The target is CowN, an N₂-fixation sustaining protein from Alphaproteobacteria.

Target sequence: MNDQTPDRYVTFMGIACDTNADRLCEMLAARMAGNDSRWVAYFEKKLAENAQMGHDRLRFIGAQVNALMSFFEEEDDEAALALLWHIEHHCL

Starting antibody Fv, numbered sequentially along its heavy chain (HC) and light chain (LC): VH: QVQLKESGPGLVAPSQSLSITCTVSGLSSTFVRDNWVRQPPGKGLEWLGMIIPEGDTSYNSTLKSRLSISKDNSKSQIFLKMNSLQTIDDARYYCVRIVFLKPRRIYWGQGTLVTVSA VL: QAVVTQESALTTSPGETVTLTCRSSTGAIDIGHSINWVQEKPDHLFTGLIGATSKRLPGVPARFSGSLIGDKAALTITGAQTEDEAIYFCALEERIRLVFGGGTKLTVL

Backbone model:
Amino acid sequence: MNDQTPDRYVTFMGIACDTNADRLCEMLAARMAGNDSRWVAYFEKKLAENAQMGHDRLRFIGAQVNALMSFFEEEDDEAALALLWHIEHHCL
Amino acid sequence: QVQLKESGPGLVAPSQSLSITCTVSGLSSTFVRDNWVRQPPGKGLEWLGMIIPEGDTSYNSTLKSRLSISKDNSKSQIFLKMNSLQTIDDARYYCVRIVFLKPRRIYWGQGTLVTVSA
Amino acid sequence: QAVVTQESALTTSPGETVTLTCRSSTGAIDIGHSINWVQEKPDHLFTGLIGATSKRLPGVPARFSGSLIGDKAALTITGAQTEDEAIYFCALEERIRLVFGGGTKLTVL
């Protein structure tokens, strides 16, 4: 439709924050796949609760920062930790 | 190997300001939270606030109006400033570094005693 | 805001297993929470023991372990030694802030 004018001055930080939140949730899902740790059941429950409340992915990440740090640390996932750290300080 | 060392004034007059420096030697890290914690004589621990390398801070809500935490990354120093001291602020003050990389690490300084006396 | 509660004092003997607990007024402590355990020895010497509820920190003796028991966080010392006589604090990470318990004085005799 109107291709040129999704307003690129609509908060650049807001657009990047939603993209980064999607990315982090994809990284979470990838680490959960085939994983049989207690973290899988925990995050499945918390994701379902967030969705039932109609909350977006940024709200999920904000509520789960410490759990996500602990999980990605256990998984030795420095890329996810760096992205989570960035989201915490720029988006939350 | 990694050491945190607090340096403070020792004695402070009532209503004056406290300034404490925490110097970190050894490892440098990007995913750290540096906390200030105090212990009044014969009492438990009270969290005062924290700072990250990027400069963002958070404070104990009951003390927030009197606290300022800052840093100088080039000198590996973290600073605590507290205004309007009274005798209730007598305590040993600690800096505490939590490292959020595997392995998780928590380093405590040995603390510096601050006494508020007339 | 959470109030974190610990036993005020416990007594054990060398070689015994002792468990210290940490509970939150806001509800059950579960896997999504993060609890730190720290030891205070004479002359105000603080040493971190456990981070993220169960992660033994580097250099901490293997007899120290962190876990969840029911609705509480727990620090277990398996085979207590006389040098373990100390005050033990738990700290709940509430997002980025730390909420300390009142501390448990452990006596080993």

All structures and effects described here come from computation, and none has been measured experimentally.

## Mutant 1: HC 100

HC F100→Y, in CDR-H3, gives a better predicted binder than the starting design and becomes the parent for further swaps. Both rings rest against target M69 and W85, so tyrosine preserves the hydrophobic contact while adding a hydroxyl. Nearby, LC R95 trades its backbone hydrogen bond to target N66 for contact with V65. The hydroxyl has no evident partner, leaving the gain unexplained.

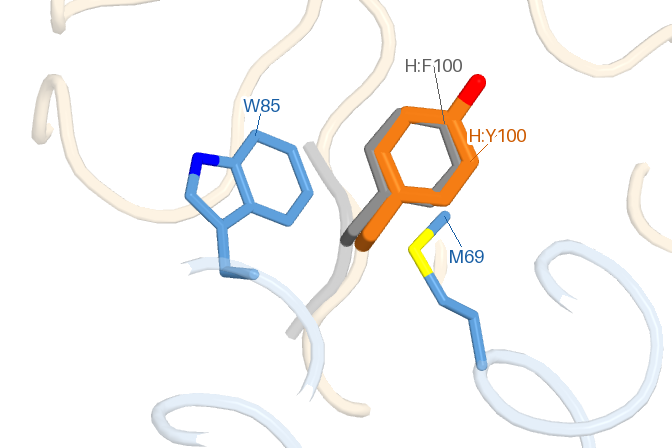
HC F100→Y beside M69 and W85, with the old side chain gray, the new one orange and target residues blue. These views use one predicted model apiece and draw its polar contacts as dashes; the description keeps to bonds found in a majority of the models.

## Mutant 2: LC 52

LC A52→H, in CDR-L2, is a much poorer predicted binder than the parent. Alanine only grazes target S70, whereas histidine presses against it and forms a hydrogen bond. The added contacts do not account for the loss, though the ring may be too bulky so close to the target helix.

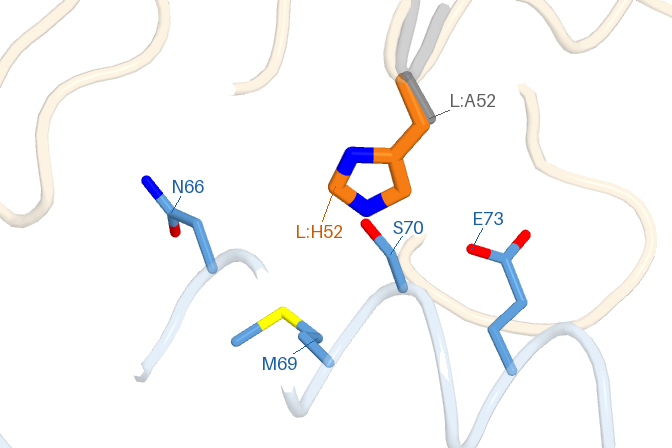
LC A52→H with target N66, M69, S70 and E73.

## Mutant 3: HC 104

With HC R104→H, in CDR-H3, the antibody is a poorer predicted binder. Arginine lies along target E73 and forms a salt bridge with it, while histidine retains only the backbone hydrogen bond. LC K55 also loses its packing against target E74, although HC K102 gains a salt bridge to D76. A shorter, mostly neutral side chain probably suits this acidic patch less well.

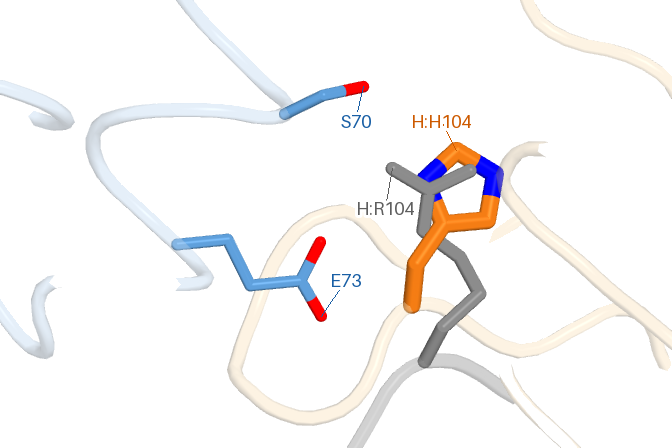
HC R104→H with target S70 and E73.

## Mutant 4: LC 54

LC S54→E, in CDR-L2, yields a better predicted binder and is carried forward. Serine has no steady contact with the target, but glutamate reaches R38 and forms a salt bridge, the likely source of the gain. LC R95 also acquires a salt bridge to target E88, while LC K55 loses its packing against E74.

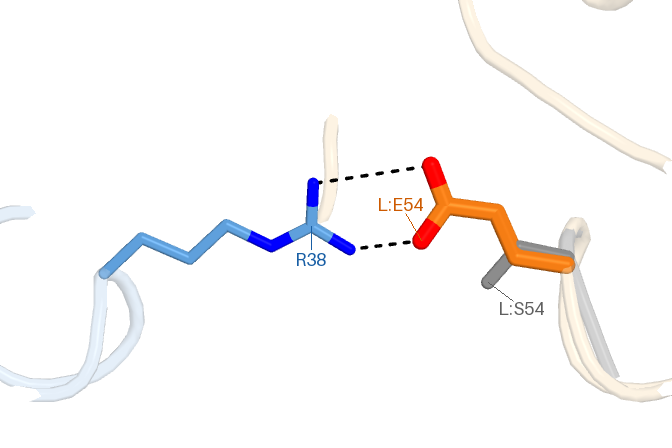
LC S54→E with target R38.

## Mutant 5: HC 54, HC 101 and LC 55

The combination HC E54→Q/HC L101→N/LC K55→G is a poorer predicted binder. In CDR-H2, HC E54 rests against target H89, whereas glutamine only brushes H89 and W85. In CDR-H3, asparagine gives up leucine's contact with target E78 and scarcely reaches E73. Glycine in CDR-L2 removes the salt bridge to target E74, and the bridge between LC R95 and E88 also disappears. All three sites lose contact, so no single swap can be blamed.

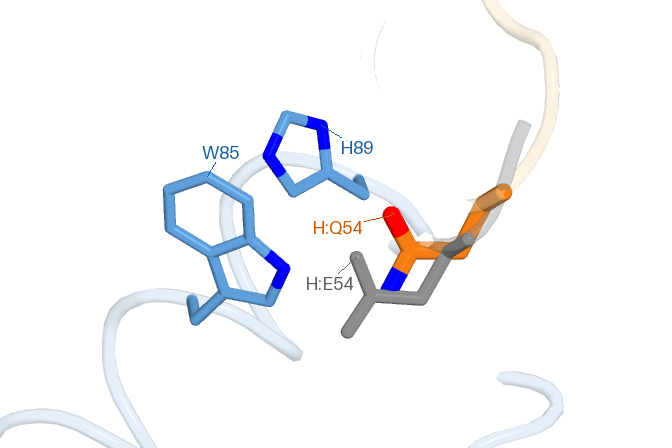
HC E54→Q with target W85 and H89.

## Mutant 6: HC 33

Reversing a CDR-H1 charge with HC R33→E makes a far poorer predicted binder. Arginine forms a salt bridge with target E88 and a hydrogen bond with N66. Glutamate touches W85 but places a negative charge close to E88, probably turning attraction into repulsion. The disturbance spreads, as HC F31, HC K102 and HC R104 lose contacts with target L81, E74 and E73, respectively.

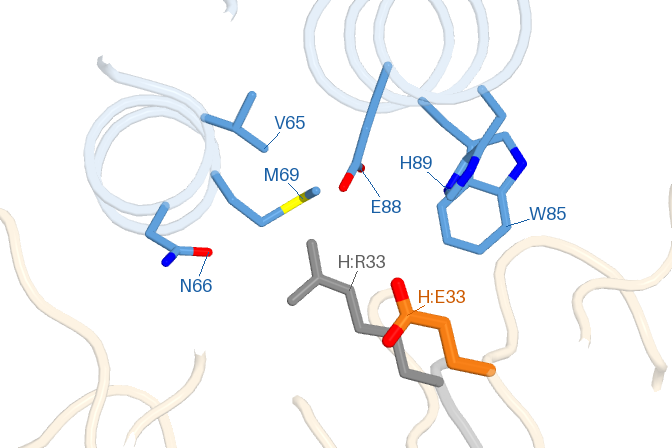
HC R33→E with target V65, N66, M69, W85, E88 and H89.

## Mutant 7: HC 31, HC 102 and LC 95

A much poorer predicted binder results from HC F31→W/HC K102→S/LC R95→K. In CDR-H1, phenylalanine covers target L81, A82 and W85, but the larger tryptophan misses W85. Serine in CDR-H3 loses lysine's hydrogen bond to the target E74 backbone. In CDR-L3, lysine replaces arginine's contact with target V65 and salt bridge to E88 with hydrogen bonds to G62 and N66. Lost packing and lost charge pairing may both contribute, but the swaps cannot be separated.

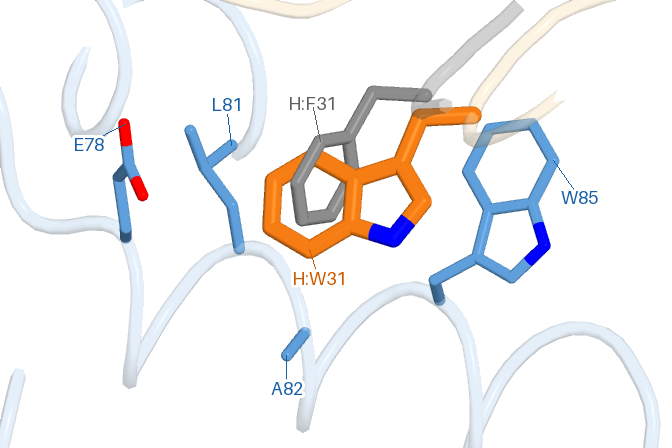
HC F31→W with target E78, L81, A82 and W85.

## Mutant 8: HC 56, HC 101 and LC 96

HC D56→V/HC L101→F/LC I96→V is a better predicted binder, and all three swaps enter the parent. In CDR-H2, valine stays against target H89 without aspartate's hydrogen bond. At HC 101, leucine contacts only target E78, whereas the phenylalanine ring spreads across E73, D76, E78 and L81. In CDR-L3, valine meets target E88, where isoleucine has no steady contact.

Elsewhere, HC R33 gains contact with target W85, LC K55 meets E73, and LC G32 forms a backbone-to-backbone hydrogen bond with A67. Hydrogen bonds from HC K102 and LC E93 are lost. Broader packing plausibly explains the gain, although no swap is tested alone.

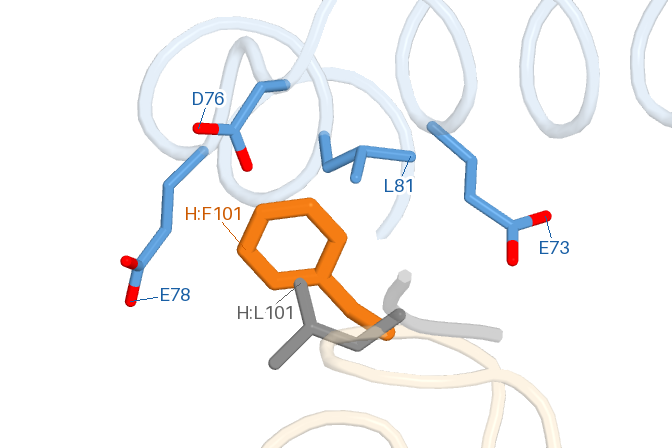
HC L101→F with target E73, D76, E78 and L81.

## Mutant 9: HC 106

HC I106→M, in CDR-H3, leaves predicted binding essentially unchanged, and the parent is kept. Neither side chain makes steady contact with the target, consistent with a conservative hydrophobic exchange outside the interface.

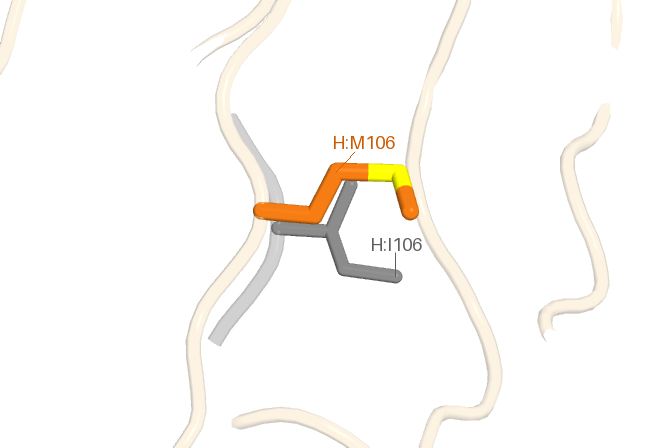
HC I106→M, with no target residue near enough to be drawn.

## Mutant 10: HC 100, LC 94 and LC 95

The triple swap HC Y100→H/LC E94→T/LC R95→K produces a far poorer predicted binder. Histidine keeps tyrosine's contact with target M69 but loses W85. In CDR-L3, threonine gains a backbone hydrogen bond to target N66, which glutamate only skims, while lysine loses arginine's bond to N66 and its contact with L92. HC R33 also leaves target W85. Thinner coverage of this tryptophan may matter, but the swaps' individual shares are unknown.

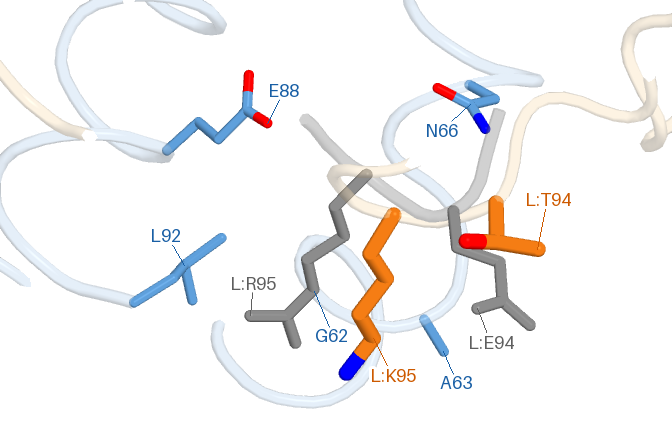
LC R95→K and LC E94→T with target G62, A63, N66, E88 and L92.

## Mutant 11: LC 32

LC G32→S, in CDR-L1, is a comparable predicted binder and does not displace the parent. Glycine's backbone hydrogen bond to target A67 gives way to a backbone bond from serine to N66, while LC R95 loses its own bond to N66. The loop appears to accommodate a small side chain by changing partners.

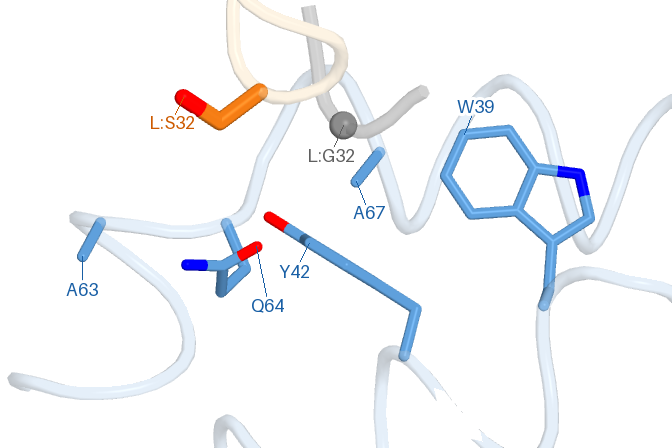
LC G32→S with target W39, Y42, A63, Q64 and A67.

## Mutant 12: HC 104

After HC R104→K, predicted binding is about the same, so arginine stays. Lysine makes only glancing contact with target E73, without arginine's salt bridge, and LC K55 shifts its packing from E73 to E74. That salt bridge therefore seems dispensable. Given the loss with histidine, a long, positive side chain near the acidic patch may matter more than exact pairing.

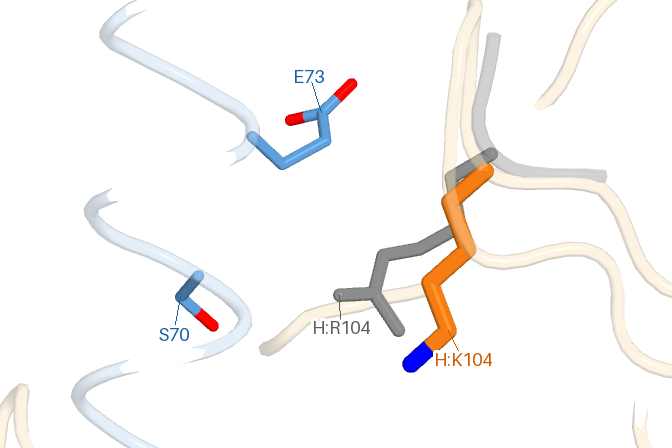
HC R104→K with target S70 and E73.

## Mutant 13: HC 100

HC Y100→S makes a poorer predicted binder. Serine hydrogen-bonds to target W85 but cannot reproduce the ring's packing against M69 and W85. HC F31 loses contact with target E78 and L81, and HC R33 with W85. New contacts from HC E54, HC F101 and HC K102 apparently fail to compensate for the missing bulk.

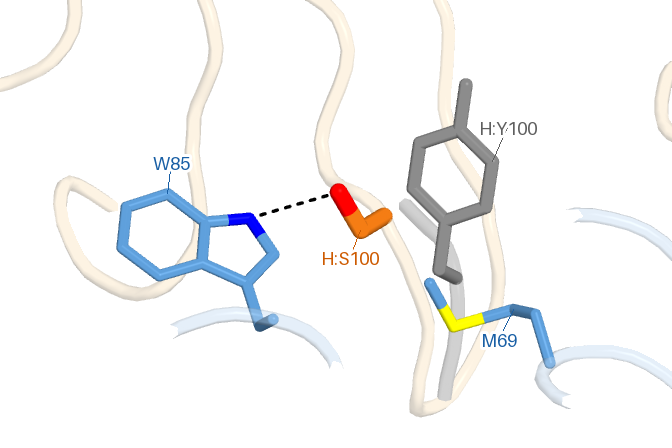
HC Y100→S with target M69 and W85.

## Mutant 14: HC 104, LC 31 and LC 54

Together, HC R104→H/LC I31→V/LC E54→D give a poorer predicted binder. Histidine again forms a backbone hydrogen bond with target E73 but no salt bridge. In CDR-L1, valine retains isoleucine's contacts with target W39 and Y42 but misses R38. Aspartate, shorter than glutamate, loses the R38 salt bridge despite carrying the same charge. Reduced reach may contribute, although the histidine swap is already unfavorable by itself in an earlier parent.

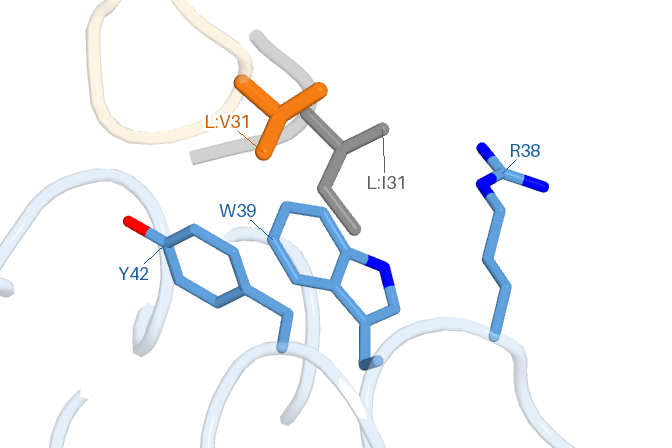
LC I31→V with target R38, W39 and Y42.

## Mutant 15: HC 100

The antibody carrying HC Y100→I is a poorer predicted binder. Like tyrosine, isoleucine contacts target M69 and W85. However, HC F31 loses target E78 and L81, and LC G32 loses its bond to A67, while LC E93 regains one to N66. Hydrophobicity alone seems insufficient here, and a large, flat ring may position the neighboring loops better than a branched side chain.

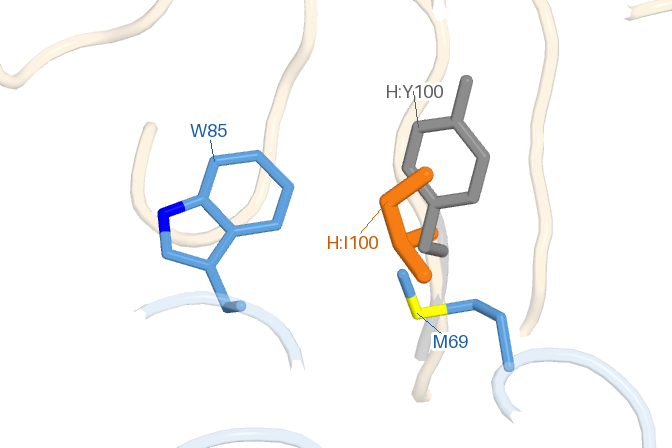
HC Y100→I with target M69 and W85.

## Mutant 16: HC 33

HC R33→L leads to a much poorer predicted binder. Arginine lies against target W85 and pairs with E88, whereas leucine hardly reaches W85 and cannot form the salt bridge. HC V56 also loses target H89, and HC R104 and LC K55 lose their packing against E73. Since a neutral replacement is costly, as is an acidic one, arginine's own interactions probably matter beyond simply avoiding repulsion.

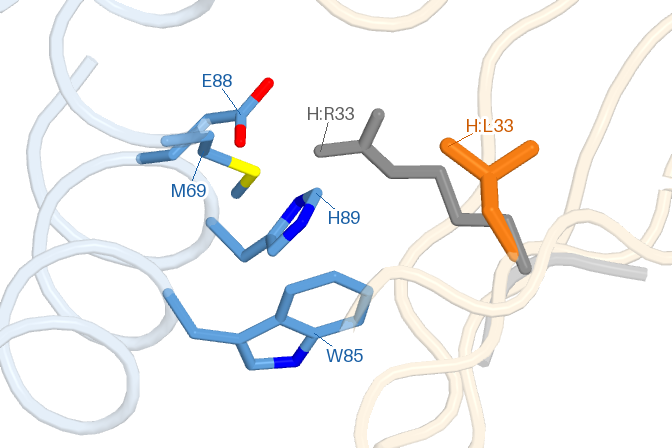
HC R33→L with target M69, W85, E88 and H89.

## Mutant 17: LC 32

With LC G32→W, the result is a poorer predicted binder. Tryptophan gains contact with target Y42 and K46, but the backbone bond to A67 is lost, as is the bond from LC R95 to N66. The tolerated serine loses these too, so the likelier causes are tryptophan's bulk or its lack of a replacement bond to N66.

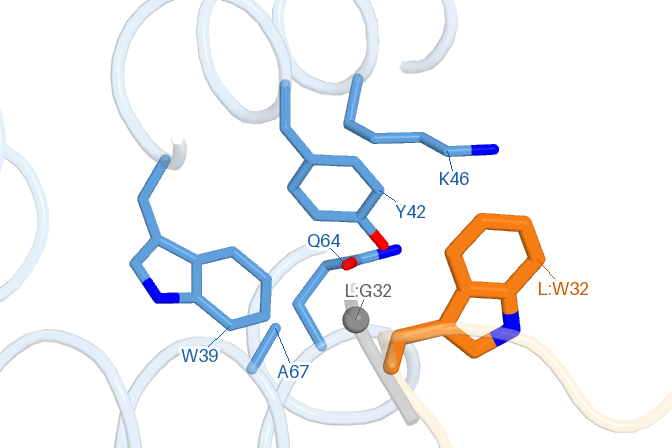
LC G32→W with target W39, Y42, K46, Q64 and A67.

## Mutant 18: HC 52

HC I52→W, in CDR-H2, is a poorer predicted binder than the parent. Tryptophan keeps isoleucine's contacts with target W85 and H89 and adds E88, while HC E54 and LC E93 gain hydrogen bonds to H89 and N66. These contacts do not explain the decline, though the large ring may fit less comfortably.

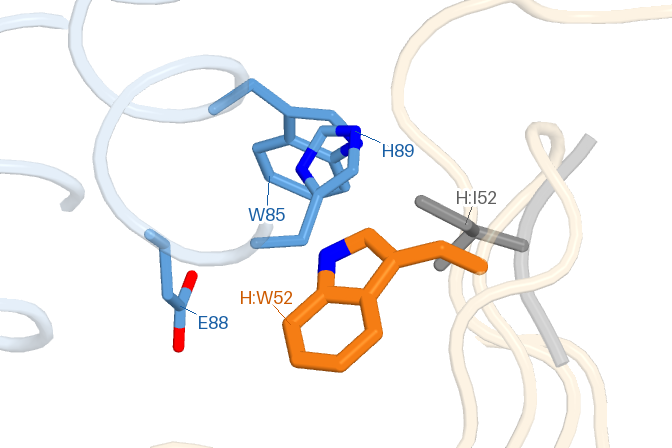
HC I52→W with target W85, E88 and H89.

## Final design

Mutant 8 is the best design overall, a far better predicted binder than the starting antibody, with a confidently modelled interface. It carries HC D56→V/HC F100→Y/HC L101→F/LC S54→E/LC I96→V.

Final sequence: VH: QVQLKESGPGLVAPSQSLSITCTVSGLSSTFVRDNWVRQPPGKGLEWLGMIIPEGVTSYNSTLKSRLSISKDNSKSQIFLKMNSLQTIDDARYYCVRIVYFKPRRIYWGQGTLVTVSA VL: QAVVTQESALTTSPGETVTLTCRSSTGAIDIGHSINWVQEKPDHLFTGLIGATEKRLPGVPARFSGSLIGDKAALTITGAQTEDEAIYFCALEERVRLVFGGGTKLTVL

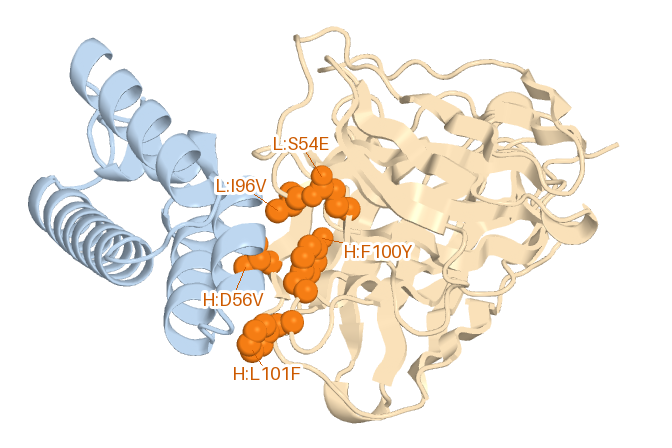
The final complex, with the target pale blue, the binder pale orange and side chains that differ from the start shown as orange spheres.

## What the target wants

The predictions favor hydrophobic coverage of the helical surface around target M69, L81, W85 and H89. Tyrosine is the best residue tried at HC 100, against M69 and W85, with HC F31 and HC I52 also covering W85. HC F101 extends the packing toward target E73 and E78, although its support, like that for HC V56 and LC V96, comes only from a combined swap. LC I31 covers target R38, W39 and Y42.

They also favor complementary charges with sufficient reach: arginine at HC 33 for target E88, arginine or lysine at HC 104 near E73, and glutamate at LC 54 for R38. LC K55 pairs with target E73 and LC R95 contacts N66 and L92, but neither position is tested alone.

The predictions argue against replacing HC R33 with an acidic or aliphatic residue, removing the ring at HC 100, or placing histidine at HC 104. They likewise disfavor bulky rings at LC 32, LC 52 and HC 52, where additional contacts accompany poorer predicted binding.